Q: An arginine on a helix of the target, a putative bacterial 4-hydroxy-4-methyl-2-oxoglutarate aldolase, meets two side chains of a nanobody.

The target is: MVMKVNTQIKRPAQELVEGFRALLKYNSPACAVADAMGGFNAMTSDIKPIIDGIRLVGVAITAKTMAADVAPVIKAVDIAQPGDIVVVDARSSRDTAFFGENLSISCRNRGVQAIIIDGATRDIEELRESRFPVLCRAVVPNAGSTSGYGRVNVPIQCGGVEVNPGDIILVDLNGVVVVHQEEAEAVLKRATQILETEHVLQDKLRAGATVGELLNIDEIMSSAFAYQERATGRKGS

The starting binder, numbered sequentially, is: QVQLVESGGGLVQAGGSLRLSCAASGFIFRIVSMAWYRQAPGKEREWVAAIFPANDNTKYADSVKGRFTISRDNAKNTVYLQMNSLKPEDTAVYYCYVQWGQEYWGQGTQVTVSA

Folding the sequences together gives this model.
């Protein structure tokens, strides 16, 4: 099937994107965003940065490719806007590269902030020297072909997470979280609240409280034990 | 390590001009995009202009198109913002910006445009 390209995507309001970028003033904002989503939409830890200290927020431009075709990645970079993050579904492959130095130059020319690849990259020496942000599963020397199949700006998976074009991507040292547009306002509000109140909990801990005390862990354990005993007598619940 | 130092701000009457400079170090200047942002009191920080490595292509926010010009000098590792036909609504702290793995901001320079 010849490559399908969606050049027009629904984008989040710029103030929502800026709201998530403001969370970068805190340590580990990806953790708060993940908590705000109930622990969903964090990519697997197999998606690893090639440079230290990646901390970015951007809008997803997606590429879906067969394991050996680089063409949809090239096209996604060409249609991205400044601030975007390209996210690549290469079917979790590890043995063909979908990115390298030449595409990183194109990314910088387009204002693409980073690329996240459920697949491999090459040119690690050059990418590290220039500090272009890449997260990927593997590093290999061989690139895929440019056959011209695949899709650009369609729903994909990356790192076990659904990624839609226009989703908000937050990356920090903990990993990658994906925020779908329809939930972004609520997630931002909740994550901000989590981060703004973190110091209250920490003040109590520094004053001598334990995490177990603040969570009532003994009550949680007692409730779990009582439920387990009742479940054997009320089977069906 | 990454350092961005803005200068050139000040008080100017409406219709006047200012030129901001941002001296940069700690990264490979010629290969990155750079930008100016601004933040007025009580408002969110907003993007103003950007310059890209490909032939120093530029982009501008609608509110400043035709009045502001971003440029850079790779030999001096310096990015500039020429601001002409200034209006009171341009009053803000102006920040230089670069992404080098993470986002870096300068300390900012105050621009005040009196009516």
């Amino acid at each position: 099937m010849v490559m399908k390209v969606n050049t027009q995507i629904k984008r989040p309001a710029q103030e929502l994107v800026e709201g998530f970028r403001a969370l970068l003033k805190y340590n580990s904002p990806a953790c708060a965003v993940a908590d705000a989503m109930g622990g969903f939409n964090a990519m697997t830890s197999d998606i690893k940065p090639i440079i230290d200290g990646i901390r970015l927020v951007g809008v997803a431009i997606t590429a879906k490719t067969m394991a050996a075709d680089v063409a949809p990645v090239i096209k996604a970079v060409d249609i991205a806007q400044p601030g975007d993050i390209v996210v690549v579904d290469a079917r979790s492959s590890r043995d063909t590269a979908f990115f390298g130095e030449n595409l990183s130059i194109s990314c910088r020319n387009r204002g693409v902030q980073a690329i996240i690849i459920d697949g491999a990259t090459r040119d690690i020496e050059e990418l590290r020297e220039s500090r272009f942000p890449v997260l990927c599963r593997a590093v290999v020397p061989n690139a895929g072909s440019t056959s011209g199949y695949g899709r650009v700006n369609v729903p994909i998976q990356c790192g076990g997470v659904e990624v839609n074009p226009g989703d908000i991507i937050l990356v920090d040292l903990n990993g990658v979280v994906v925020v779908h547009q329809e939930e972004a306002e609520a997630v931002l509000k909740r994550a901000t609240q989590i981060l703004e109140t973190e110091h209250v909990l920490q003040d109590k801990l520094r004053a001598g409280a334990t995490v177990g005390e603040l969570l009532n862990i003994d009550e949680i354990m007692s409730s779990a034990f009582a439920y387990q005993e009742r479940a054997t007598g009320r089977k069906g619940s | 390590q990454v350092q961005l130092v803005e200068s050139g701000g000040g008080l100017v009457q409406a219709g006047g001009s200012l030129r901001l400079s941002c001296a940069a170090s700690g990264f490979i200047f010629r290969i990155v995009s750079m930008a100016w942002y601004r933040q007025a009191p009580g408002k969110e920080r907003e993007w103003v202009a950007a310059i890209f490595p490909a032939n120093d292509n530029t982009k501008y926010a609608d509110s400043v198109k035709g009045r502001f010009t971003i440029s850079r000098d790779n030999a001096k590792n310096t990015v500039y913002l020429q601001m002409n036909s200034l209006k009171p609504e341009d009053t803000a702290v102006y920040y230089c910006y670069v992404q080098w793995g993470q986002e870096y901001w300068g300390q900012g320079t105050q621009v005040t445009v009196s009516a």

How do they fit together?

A: That arginine, R21, forms a salt bridge with binder E103 and a hydrogen bond with binder Y37. The binder's CDR3 loop lies along target R55, while its CDR2 covers target P82, N109 and G111. All structures and outcomes here are computed, with nothing measured in a lab.

Q: What do G101P and Q102P do in CDR3?

A: Predicted affinity decreases sharply. Binder G101 makes a backbone hydrogen bond with target R55, which proline, lacking an amide hydrogen, does not keep. P101 instead touches target I51, R131 and P133, while P102 loses glutamine's packing on R55.

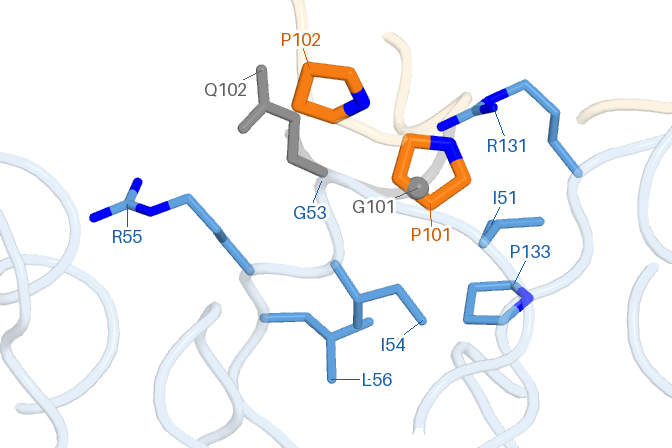
G101P and Q102P near target R55 and R131, with old side chains gray, new ones orange and target residues blue. Each close-up shows one of several predicted models, with close polar atoms joined by dashes; the text counts only contacts that most of the models share.

Q: And I31L in CDR1, with A54S in CDR2?

A: This candidate is expected to be a weaker binder. Leucine rests on target S130 as isoleucine does, but serine gives up alanine's packing and backbone hydrogen bond with target N109, possibly the costlier change.

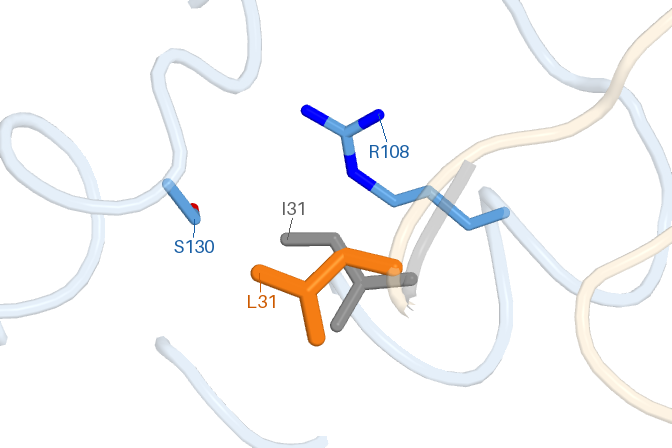
I31L beside target R108 and S130.

Q: What about P53N and Y97H?

A: They are predicted to impair binding. Both binder positions start with only marginal contacts, so the effect may be indirect: binder A54 stops packing on target N109, and binder W100 loses its hydrogen bond to target R131.

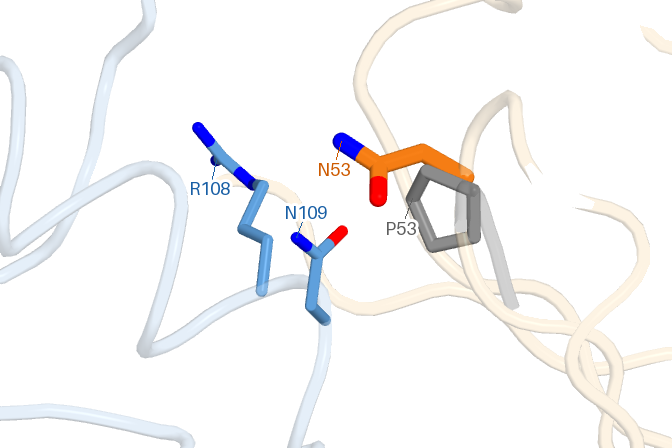
P53N beside target R108 and N109.

Q: How do F52W and A54G fare in CDR2?

A: Predicted affinity falls steeply, and no reliable binding arrangement emerges. Binder F52 sits against target P82 and G111, and A54 against target N109. A bulkier ring and a more flexible loop might unsettle that fit.

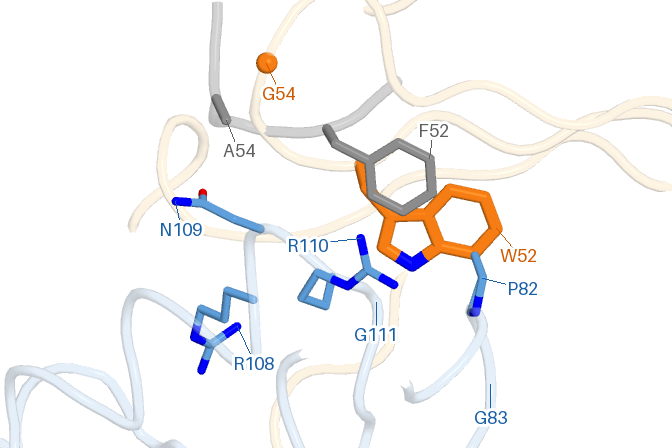
F52W and A54G near target P82, N109 and G111.

Q: What happens with G101A and Q102S?

A: Predicted affinity increases, making this the best design so far, and both changes carry forward. Alanine keeps the backbone bond to target R55 and adds contact with target I54, plausibly through its methyl group. Serine still packs on R55. Binder Y97 also gains a hydrogen bond to target R21, and binder E103 reaches target L24.

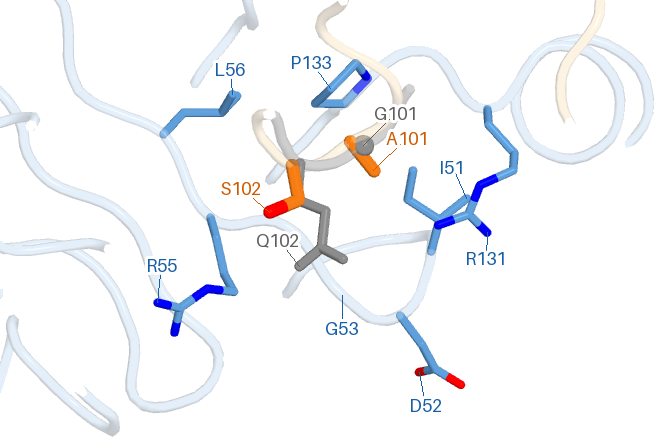
G101A and Q102S near target I51, R55 and L56.

Q: From there, what about P53L, W100Y and E103Y?

A: The candidate is expected to be a much weaker binder, and it shifts position. Binder residue 53 leaves target R108, and residue 100 leaves target S130 and R131. Y103 loses the salt bridge to target R21 and only grazes target R55. The blame cannot be divided.

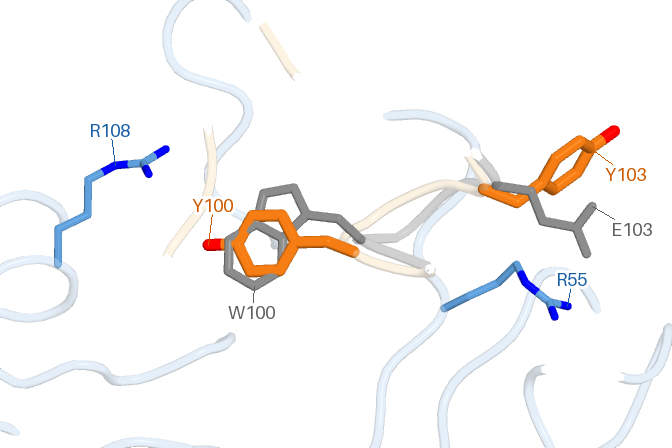
E103Y and W100Y near target R55 and R108, with the old binder laid onto the new pose.

Q: And I31Y, F52W and E103D?

A: These are predicted to impair binding severely. The new aromatic rings keep their predecessors' partners, but binder D103 forms no salt bridge with target R21. Aspartate has glutamate's charge and is one carbon shorter, so reach may matter.

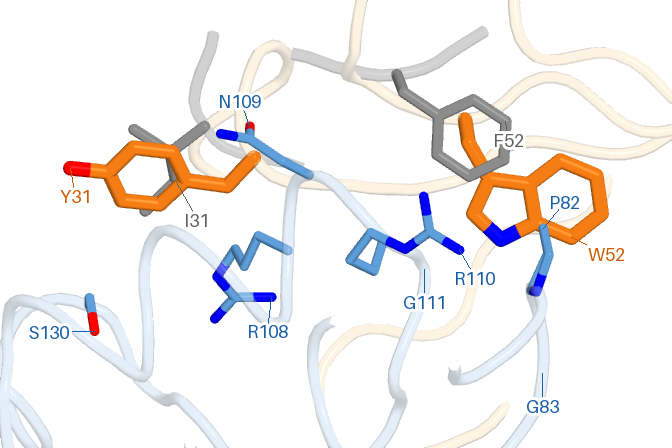
F52W and I31Y near target P82, G111 and S130.

Q: What follows from P53D, S102T and E103N?

A: Predicted affinity drops greatly, with no dependable model of the complex. The original residues touch target R108, R55 and R21, respectively. Asparagine cannot form a salt bridge, though its share of the loss is unknown.

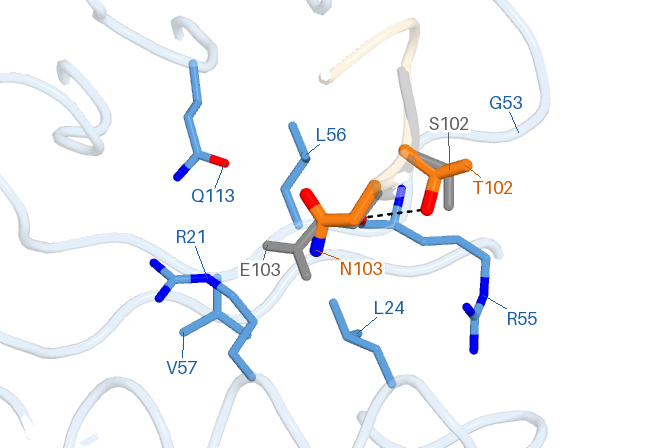
E103N and S102T near target R21, L24 and R55.

Q: How about K59N and S102D?

A: A far weaker binder is expected. Binder K59 lies against target P82, a contact the shorter asparagine loses. Aspartate might seem suited to target R55, yet it merely brushes that residue and forms no salt bridge.

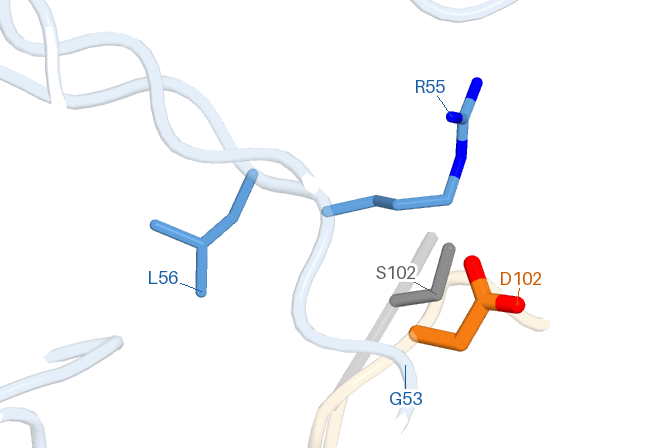
S102D near target G53, R55 and L56.

Q: What do A54G, S102R and E103Y do?

A: They are predicted to impair binding heavily, leaving the placement uncertain. They remove the methyl group beside target N109, put a positive charge near target R55 and take away the acid paired with target R21. Any of these could contribute.

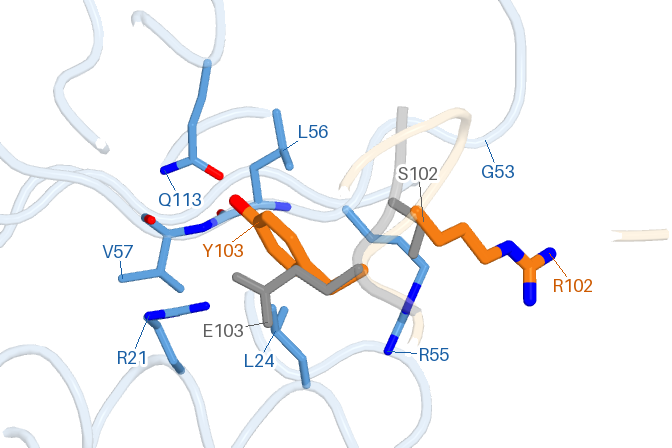
E103Y and S102R near target R21 and R55, with the variant laid onto the earlier design's pose.

Q: And Y97N with A101Q?

A: Predicted affinity decreases markedly, and the complex cannot be modelled with confidence. Asparagine may be too short to replace tyrosine's hydrogen bond to target R21, and glutamine may crowd the spot where alanine meets target I54.

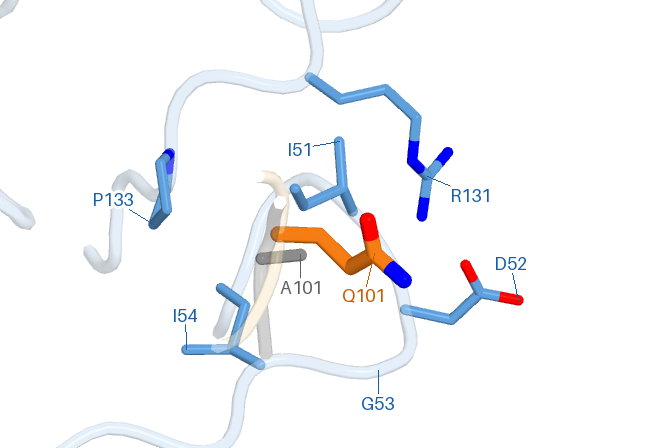
A101Q near target I51, I54 and R131.

Q: What about S33T, D56G and E103Y?

A: This candidate is expected to be a stronger binder and becomes the best design so far, with all three changes kept. Binder Y103 trades the salt bridge for hydrogen bonds to target R21, Q113 and the backbone of V57. It also packs against target R21, L24, L56 and Q113, displacing no contact of its own with L24, although binder Y37 and Y97 lose their bonds to R21.

Binder T33 only skims target R108, and binder G56 has no steady contact. Tyrosine therefore looks like the main contributor, but it is never tested alone and appears in two much weaker predicted binders, so its companions seem to matter.

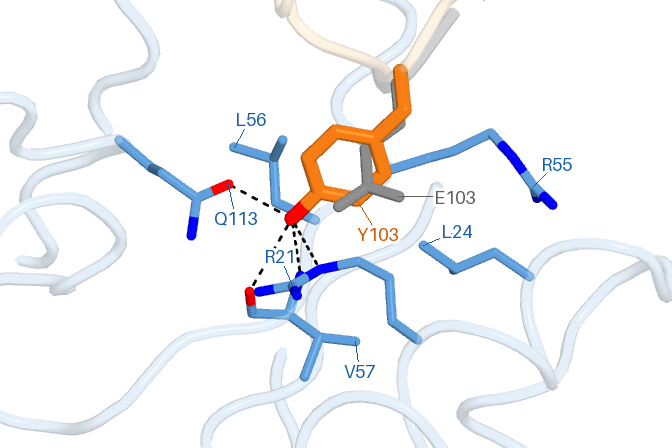
E103Y among target R21, L24, L56, V57 and Q113.

Q: On that design, what do I31Y, A54G and S102R do?

A: Predicted affinity decreases. Binder Y31 keeps target S130 but loses target R108, while position 54 stays marginal at target N109. Binder R102 packs on target R55, bringing two positive charges together, which probably costs something.

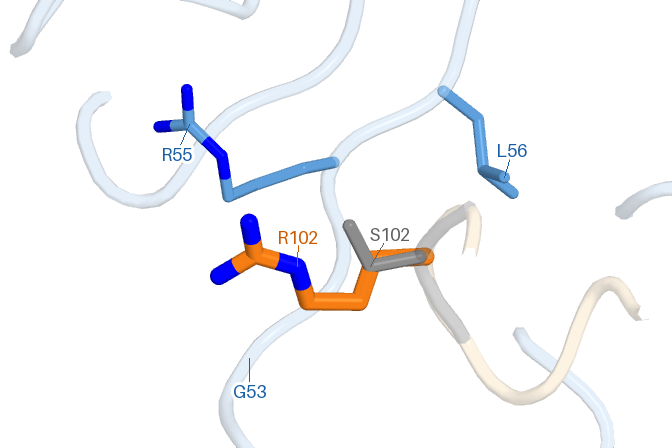
S102R near target G53, R55 and L56.

Q: And F52S with Y103W?

A: The pair is predicted to impair binding greatly, and no trustworthy pose results. Serine removes the ring covering target P82 and G111. Tryptophan is larger than tyrosine and lacks its hydroxyl, so it may not reproduce the bonds around target R21.

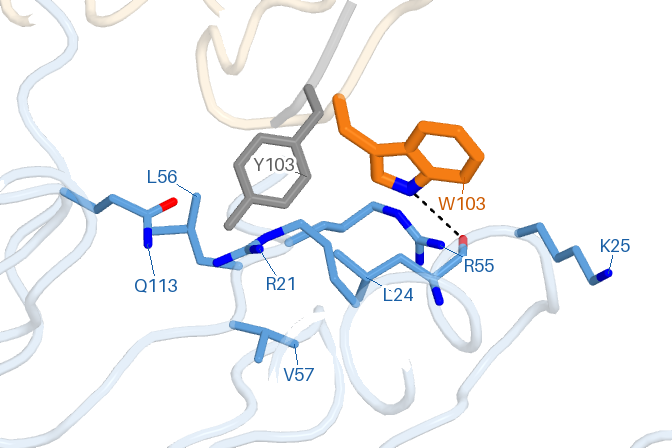
Y103W among target R21, L24, V57 and Q113.

Q: Which design is best overall?

A: The one carrying S33T, D56G, G101A, Q102S and E103Y. It is expected to be a much stronger binder than the start, with a confidently modelled interface.

Its sequence is: QVQLVESGGGLVQAGGSLRLSCAASGFIFRIVTMAWYRQAPGKEREWVAAIFPANGNTKYADSVKGRFTISRDNAKNTVYLQMNSLKPEDTAVYYCYVQWASYYWGQGTQVTVSA

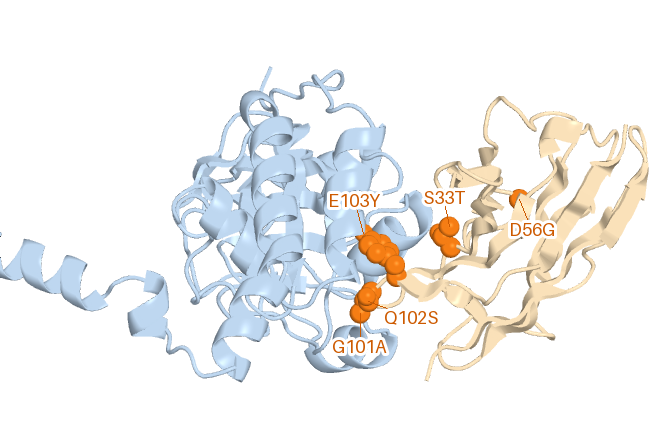
The final complex, target pale blue and binder pale orange, with side chains that differ from the start as orange spheres.

Q: What does this target want from a binder?

A: The predictions favor tyrosine at binder position 103, alongside T33 and G56, offering both a ring and hydrogen bonding to the patch around target R21, L24 and Q113. They favor small residues at 101 and 102, with the backbone of 101 free to bond to target R55.

Elsewhere they favor keeping binder F52 and K59 on target P82, I31 and P53 on target R108, Q99 on target L56, and W100 on target S130 and R131. They weigh against prolines at binder 101 and 102, either charge at 102, glycine at 54 and replacing F52, although each of these is seen only alongside other changes.